The site on this target is chemically mixed. One loop places a lysine beside a glutamate, a glycine and an aspartate. Neighboring strands present threonines, a leucine and another lysine, and a glycine-led stretch runs into valine, methionine and leucine. A binder therefore has to pair its charges without setting like against like, offer hydrogen bonds to the polar parts, and cover the greasy parts with side chains of suitable size.

The target is the archaeal 50S ribosomal protein L18e, a component of the large ribosomal subunit, and the binder is a nanobody. Structures and outcomes alike are computed, not measured: a model predicts each interface, and the binding changes come from its scoring. Whether any of these designs really binds is unknown.

Target sequence: MKEKKENKNSKSAFWERAFSLLQKPRRSKKGMNLSRLSSITKEGDTVLVTDKLLGSGKMTHKLTIACDRFSASASALLKKAGCKVQSIAQLRKENPKGTGVMLVK
Starting nanobody: QVQLVESGGGLVQPGGSLRLSCAASGSDFSPGVMGWYRQAPGEQRESVASMNLQGLTTYADSVKGRFTISRDNAKNTVALQMNSLKPEDTAVYYCHARTFIYGIPVDYWGQGTQVTVSS

Structure prediction before any mutation:
Amino acid sequence: MKEKKENKNSKSAFWERAFSLLQKPRRSKKGMNLSRLSSITKEGDTVLVTDKLLGSGKMTHKLTIACDRFSASASALLKKAGCKVQSIAQLRKENPKGTGVMLVK
Amino acid sequence: QVQLVESGGGLVQPGGSLRLSCAASGSDFSPGVMGWYRQAPGEQRESVASMNLQGLTTYADSVKGRFTISRDNAKNTVALQMNSLKPEDTAVYYCHARTFIYGIPVDYWGQGTQVTVSS
């Protein structure tokens, strides 16, 4: 699907989708474990994780991760794997269009 | 209609150096990841080096300390400085770029450039 160049005044479709997922009630979210995150991503990907990152499984490659909720064990494992972690607010500031970012739910 | 164009391959003696370059031609294109893969005859294609927009780099263990990836985000170019080349580095080197369009991964590949390390 081609990018809509004529829609210059509209909000980013990526961030609209991301905020929709972020606003879901926490009880409806099951958490994202590291093995699942590894299986759907590739080396170097930039990902926005809308769920809590859980410290089960293995992180097998380096990612840049925007996420606001981590278990303590997930944080440690991501650092050990060499991942770059930042807040969702920081990602939005640096990348207001969401270009090149994978949205993970 | 993005095309990746590699340059800088060739024949070099062991211990020598080469610099590969890759540029995206044509369009308004902002890949999240750019990097290099290589494939020797009879082998599977393997990742050599990558760099994302945030400057996160990854290198294959076999090239760490000898190869350096660099990237110009404004021009969508990526380069690979290859030092201390070994016969085992002989392969076709492919430029790679990866992005997400509406959450869908899109991968782009160059045509490849031959690197031959031979005495």

Residues are numbered sequentially along each chain, not by an antibody scheme. Each mutant is compared with the baseline, the best-ranked design so far. A mutant that ranks higher becomes the new baseline; otherwise the baseline stays.

The first mutant carries Gly103→Asn, in CDR3. It ranks far higher than the starting design and becomes the baseline. Gly103 has no steady contact with the target, whereas the side chain of Asn103 hydrogen-bonds to the backbone of target Leu103 and lies against that residue. Elsewhere in the binder, Asn52 gains a hydrogen bond to target Thr46, Leu53 reaches Thr99 and Gln54 reaches Leu91. The likely reason is that a polar side chain now uses a spot that glycine leaves empty.

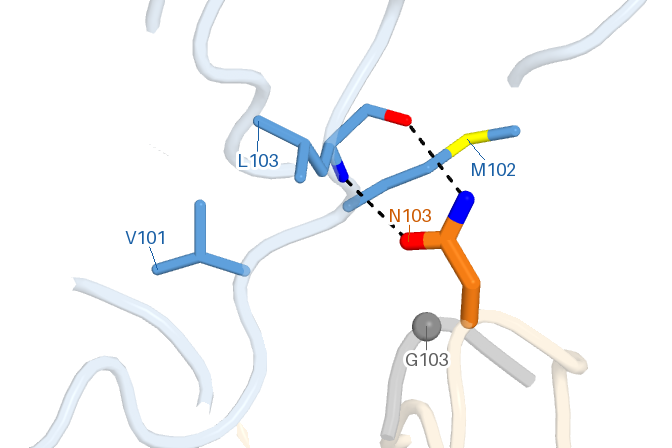
Close-up of Gly103→Asn with target Val101, Met102 and Leu103; the old side chain is gray, the new one orange and the target's residues blue. These views use one predicted model apiece and draw its polar contacts as dashes; a bond that most other predictions lack is treated as absent in the text.

Next comes Asn52→Gly + Phe100→Met, which pairs a CDR2 position with a CDR3 position. The calculation puts this mutant level with the baseline, so nothing is carried forward. Asn52 gives up side-chain hydrogen bonds to the backbone of Gly44 and to Thr46 and Thr64, and Gly52 merely grazes Gly44. Phe100 covers Asp45, Gly100, Val101 and Met102, while Met100 keeps only Gly100 and Met102. Binder Gln54 drops Thr46 but picks up hydrogen bonds to Gln86 and Glu94, which may offset some of the loss. The separate effects of the mutations can't be told apart.

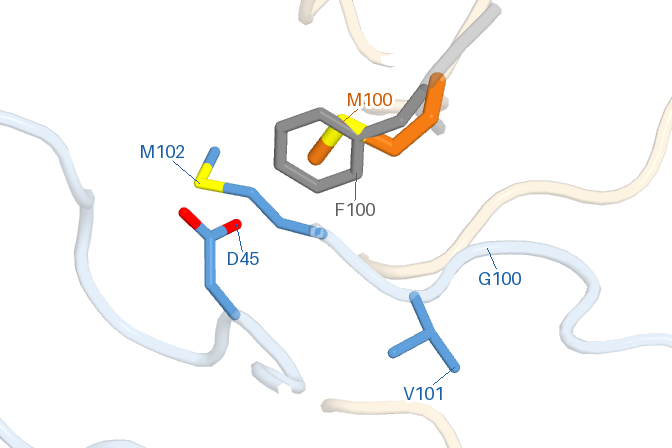
Close-up of Phe100→Met with target Asp45, Gly100, Val101 and Met102.

Leu56→Phe, in CDR2, leaves the predicted ranking essentially unchanged, and the baseline stays. Leu56 rests on target Lys62 and Leu63; Phe56 moves its contact to Lys84. Asn52 loses its hydrogen bond to the Gly44 backbone and Gln54 lets go of Thr46, while Ser47 now meets Glu43, Thr58 meets Lys62 and Gln54 meets Glu94. One large nonpolar side chain replaces another, which probably explains why the exchange comes out even.

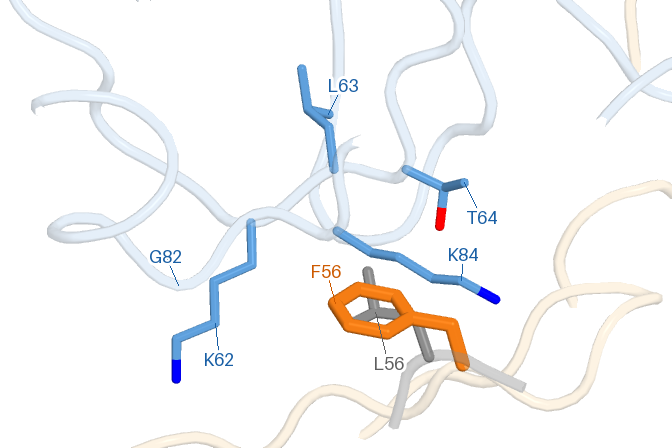
Close-up of Leu56→Phe with target Lys62, Leu63, Thr64, Gly82 and Lys84.

The mutant Leu53→Ser + Arg98→Lys is strongly disfavored by the calculation. In the baseline, Leu53 of CDR2 sits against Thr99, and Arg98 of CDR3 forms a salt bridge with Asp45 while lying along Lys42, a neighbor of like charge. The model finds no reliable placement for the mutant, so there are no new contacts to read. Lysine keeps the positive charge, so charge alone doesn't account for the drop, and the share of each mutation stays unresolved.

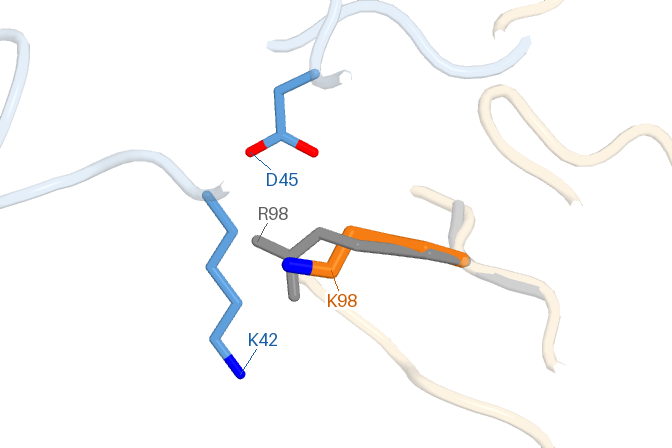
Close-up of Arg98→Lys, laid onto the earlier design's pose, with target Lys42 and Asp45.

Asn103→Leu gives a large predicted loss against the baseline. Leu103 of the binder still lies against Leu103 of the target, but the hydrogen bond to that residue's backbone is gone. Contacts from Asn52 to Thr46, Leu53 to Thr99 and Gln54 to Leu91 disappear as well. Nonpolar contact survives and the ranking still falls, which suggests that the polar group of asparagine matters here.

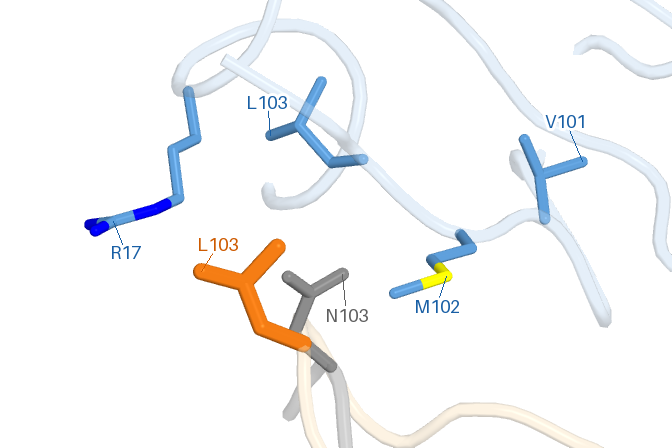
Close-up of Asn103→Leu with target Arg17, Val101, Met102 and Leu103.

With Phe100→Trp, predicted binding is far weaker than the baseline's. Phe100 covers Asp45, Gly100, Val101 and Met102, but with tryptophan the model no longer settles on a dependable pose. Both side chains are aromatic, so the larger size of tryptophan is the more likely problem.

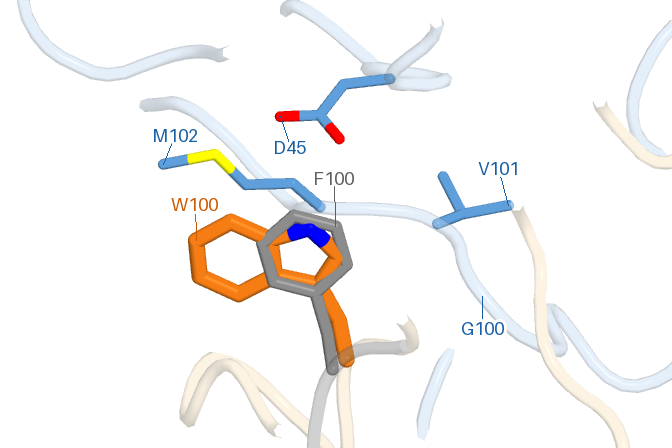
Close-up of Phe100→Trp with target Asp45, Gly100, Val101 and Met102.

Arg98→Met ranks far below the baseline. Arg98 makes the salt bridge with Asp45 and lies along Lys42; methionine is uncharged and can't replace that salt bridge. No trustworthy pose emerges for the mutant. Losing the positive charge opposite Asp45 is a plausible cause, even though it also removes a like-charge neighbor from Lys42.

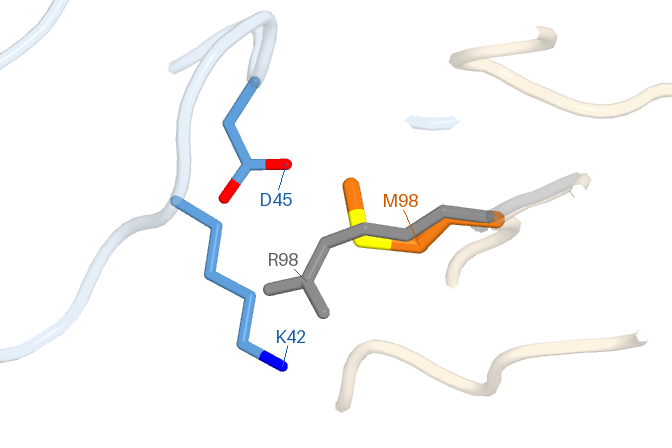
Close-up of Arg98→Met, laid onto the earlier design's pose, with target Lys42 and Asp45.

At the same position, Arg98→Gly is also heavily disfavored, and the baseline holds. Glycine has neither the charge to pair with Asp45 nor a side chain to lie along Lys42, and again the predicted placement is unreliable. The result fits the view that the salt bridge is worth more than relief from the nearby lysine.

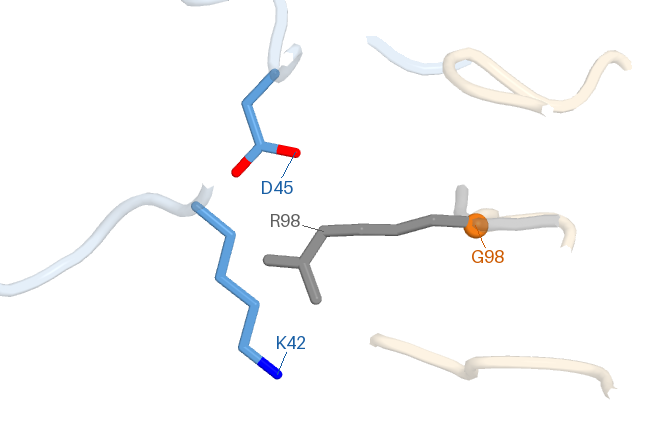
Close-up of Arg98→Gly, laid onto the earlier design's pose, with target Lys42 and Asp45.

The mutation Gly32→Pro, in CDR1, brings another large predicted loss. Gly32 only brushes target Gly100, so little direct contact is at stake, yet the model can't place the mutant with confidence. The contacts don't explain this drop.

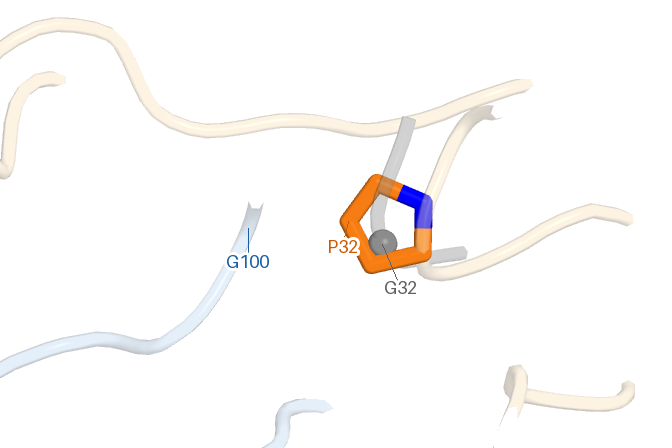
Close-up of Gly32→Pro with target Gly100.

Leu56→Tyr + Phe100→Leu ranks far lower than the baseline. Leu56 starts on Lys62 and Leu63, and Phe100 on Asp45, Gly100, Val101 and Met102; the mutant has no dependable pose to compare with them. Tyrosine adds a polar group at one position while leucine removes an aromatic ring at the other, and nothing here says which change does the harm.

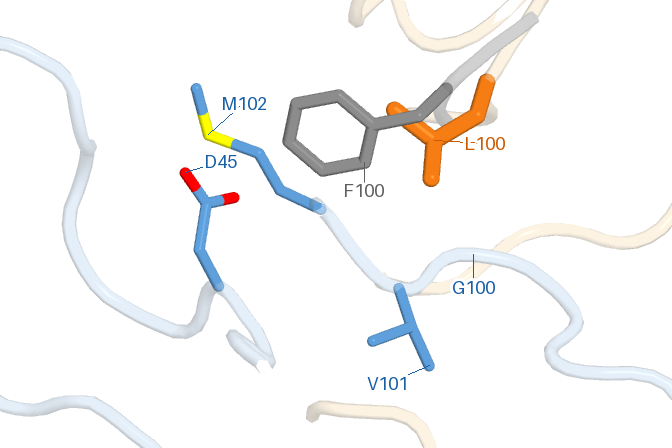
Close-up of Phe100→Leu, laid onto the earlier design's pose, with target Asp45, Gly100, Val101 and Met102.

Leu53→Arg + Asp107→Glu is favored by the calculation, a clear gain though not a large one, and both mutations enter the baseline. In CDR3, Asp107 only grazes Lys42, whereas Glu107 forms a salt bridge with it. In CDR2, Leu53 gives up its packing on Thr99, and Arg53 makes just faint contact with Asn95 and Thr99. Asn52 also loses its hydrogen bond to Thr46, and Gln54 its contact with Leu91. The new salt bridge is the most visible improvement, perhaps because glutamate is longer than aspartate, but the mutations arrive together and the gain can't be assigned to either.

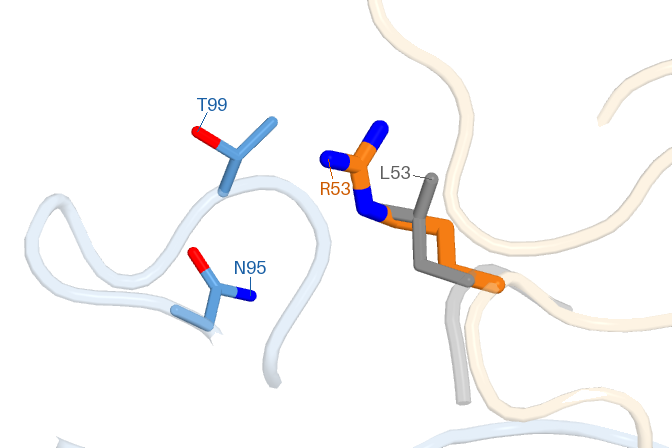
Close-up of Leu53→Arg with target Asn95 and Thr99.

Phe29→Ile + Thr58→Ser draws level with the baseline, which remains in place. Residue 29, in CDR1, has no steady contact with the target before or after. In CDR2, Ser58 keeps both the hydrogen bond to Glu43 and the packing that Thr58 has there. Serine retains the hydroxyl group, a likely reason for so little change.

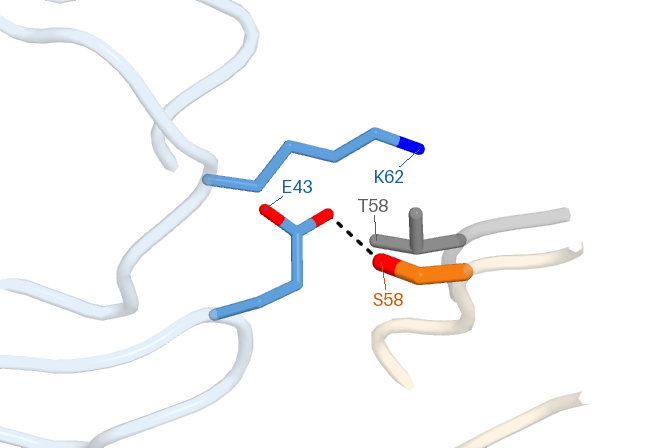
Close-up of Thr58→Ser with target Glu43 and Lys62.

For Gln54→Leu + Glu107→Trp, predicted binding is much weaker. Leu54 still touches Thr64, and the binder's backbone at this position still hydrogen-bonds to Lys84, but the side-chain hydrogen bond to Thr46 and the packing there are lost. Trp107 barely meets Lys42, where Glu107 has a salt bridge. Each mutation swaps a polar or charged side chain for one that can't make the same contact, so either or both may be responsible.

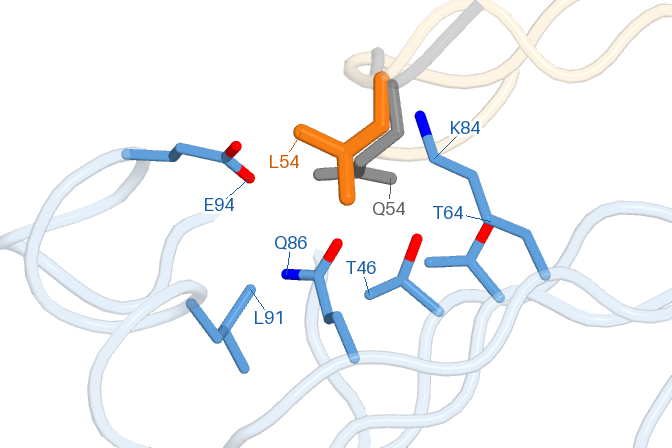
Close-up of Gln54→Leu with target Thr46, Thr64, Lys84, Gln86, Leu91 and Glu94.

Leu56→Gln ranks lower than the baseline, a plain loss rather than a large one. Gln56 stays on Lys62 and its side chain gains hydrogen bonds to the backbones of Leu63 and Gly82, but the packing on Leu63 goes. The new polar contacts apparently don't repay the lost nonpolar one.

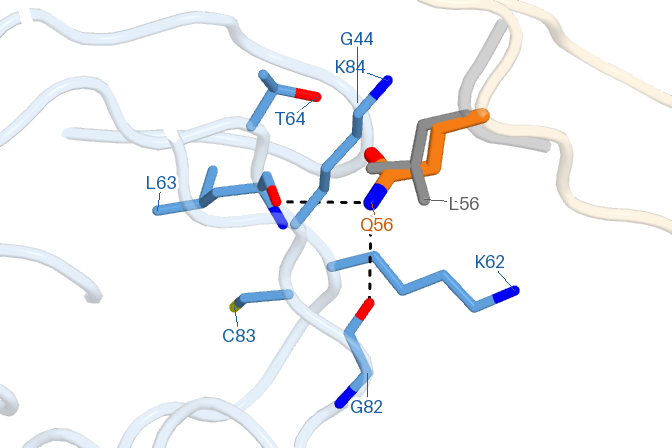
Close-up of Leu56→Gln with target Gly44, Lys62, Leu63, Thr64, Gly82, Cys83 and Lys84.

Asn103→Gly takes CDR3 back to the starting residue at this position, now within the newer baseline. It is strongly disfavored. The hydrogen bond to the Leu103 backbone and the packing on that residue both vanish, leaving no steady contact. This mirrors the first mutant and supports the idea that the asparagine side chain itself is valuable.

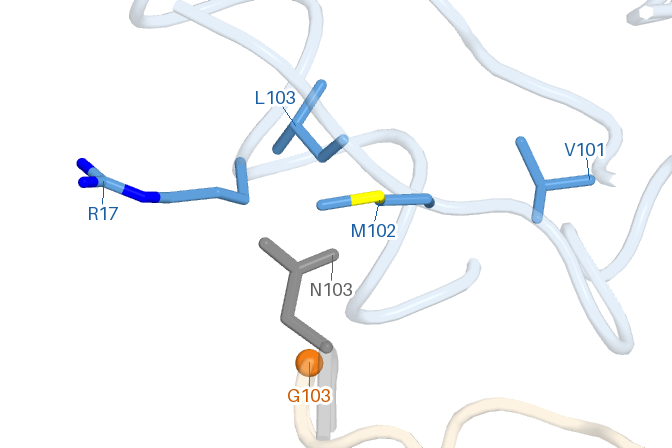
Close-up of Asn103→Gly with target Arg17, Val101, Met102 and Leu103.

Val33→Phe + Arg98→His falls far below the baseline. Val33, in CDR1, sits against Gly44, while Arg98 holds its salt bridge with Asp45 and also touches Lys42. No convincing pose is found for the mutant. Phenylalanine is much larger than valine, and histidine is a less dependable positive charge than arginine; either could contribute, and the result doesn't separate them.

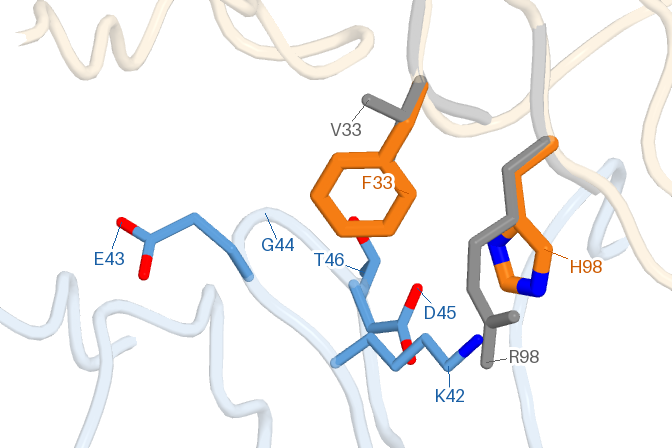
Close-up of Val33→Phe + Arg98→His, laid onto the earlier design's pose, with target Lys42, Glu43, Gly44, Asp45 and Thr46.

Asn52→Leu produces a large predicted loss. The side chain of Asn52 hydrogen-bonds to the backbone of Gly44 and to Thr64; leucine can do neither, and the modelled placement becomes unreliable. Glycine can't make those bonds either, yet it ranks even alongside Phe100→Met, so the missing bonds may not be the whole story. A bulky nonpolar group in this polar spot is the likelier fault.

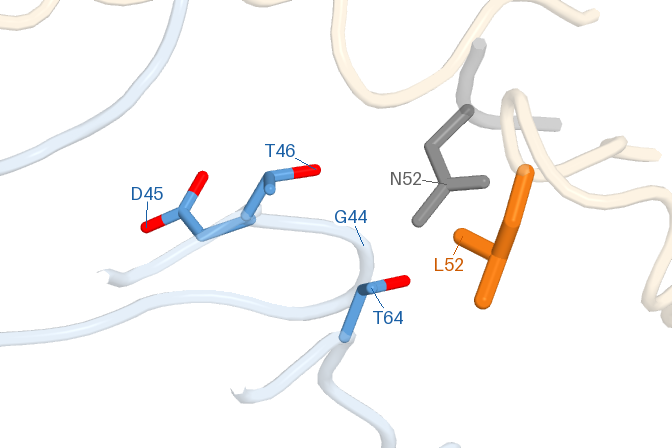
Close-up of Asn52→Leu with target Gly44, Asp45, Thr46 and Thr64.

Gly32→Leu + Asn52→Asp is again far lower in the ranking. Gly32 merely skims Gly100, and Asn52 supplies the hydrogen bonds to Gly44 and Thr64. With no trustworthy pose, the contacts don't show whether the larger side chain at 32, the negative charge at 52 or their combination is to blame.

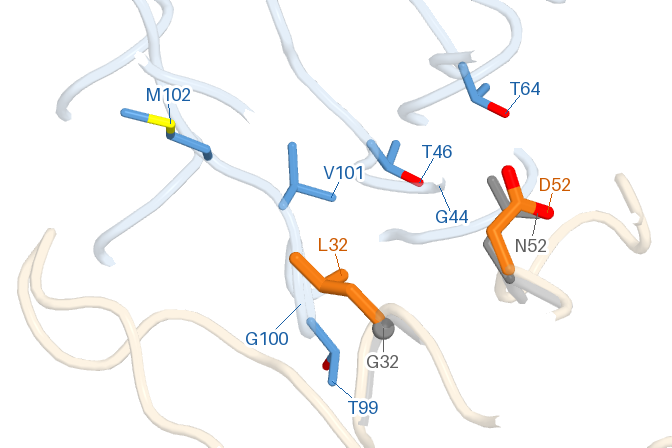
Close-up of Gly32→Leu + Asn52→Asp, laid onto the earlier design's pose, with target Gly44, Thr46, Thr64, Thr99, Gly100, Val101 and Met102.

Leu56→Ala is disfavored, by a plain margin, and the baseline is kept. Ala56 leaves Lys62 and Leu63 and just touches Thr64. The backbone hydrogen bond from Thr57 to Lys62 is lost too, while Asn52 regains one to Thr46. Alanine is nonpolar but probably too small to cover this patch.

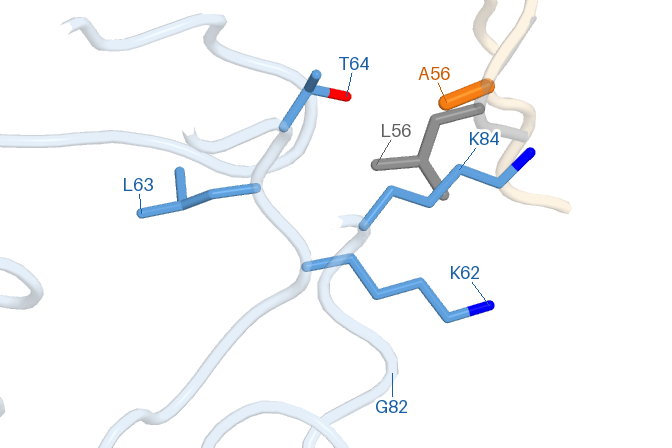
Close-up of Leu56→Ala with target Lys62, Leu63, Thr64, Gly82 and Lys84.

The best-ranked design is therefore the baseline carrying Gly103→Asn, Leu53→Arg and Asp107→Glu, and its predicted binding is far stronger than that of the starting nanobody.

Final nanobody: QVQLVESGGGLVQPGGSLRLSCAASGSDFSPGVMGWYRQAPGEQRESVASMNRQGLTTYADSVKGRFTISRDNAKNTVALQMNSLKPEDTAVYYCHARTFIYNIPVEYWGQGTQVTVSS

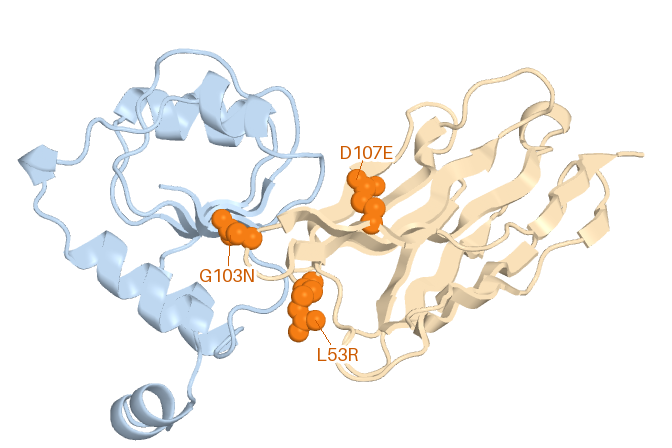
The whole final complex, with the target in pale blue, the binder in pale orange and the side chains that differ from the start as orange spheres.

What this target wants, as far as the predictions go, is a binder that matches each part of the mixed surface in kind. In CDR3, they favor asparagine at 103, where it can hydrogen-bond to the backbone of target Leu103; glycine and leucine both rank far lower. They favor arginine at 98, facing Asp45. Methionine and glycine fail there on their own, while lysine and histidine appear only in losing pairs, so the case against those is less certain. Phenylalanine suits position 100, over Val101 and Met102. Tryptophan is best avoided, methionine holds even in company with Asn52→Gly, and leucine is untested alone. Glutamate at 107 is promising for its salt bridge with Lys42, though its benefit is never separated from that of arginine at 53.

In CDR2, position 56 calls for a sizable nonpolar side chain: leucine and phenylalanine rank alike, while glutamine and alanine rank lower. Asparagine at 52 provides useful hydrogen bonds, and leucine there is to be avoided; glycine is tolerated in one pair, and aspartate is in doubt. At 58, a hydroxyl group facing Glu43 appears sufficient, from either threonine or serine. Glutamine at 54 makes fitting polar contact with Thr46, but the evidence against leucine comes from a double mutant. In CDR1, the predictions favor leaving Gly32 alone, most clearly against proline, and keeping the small Val33 beside Gly44 is the cautious choice.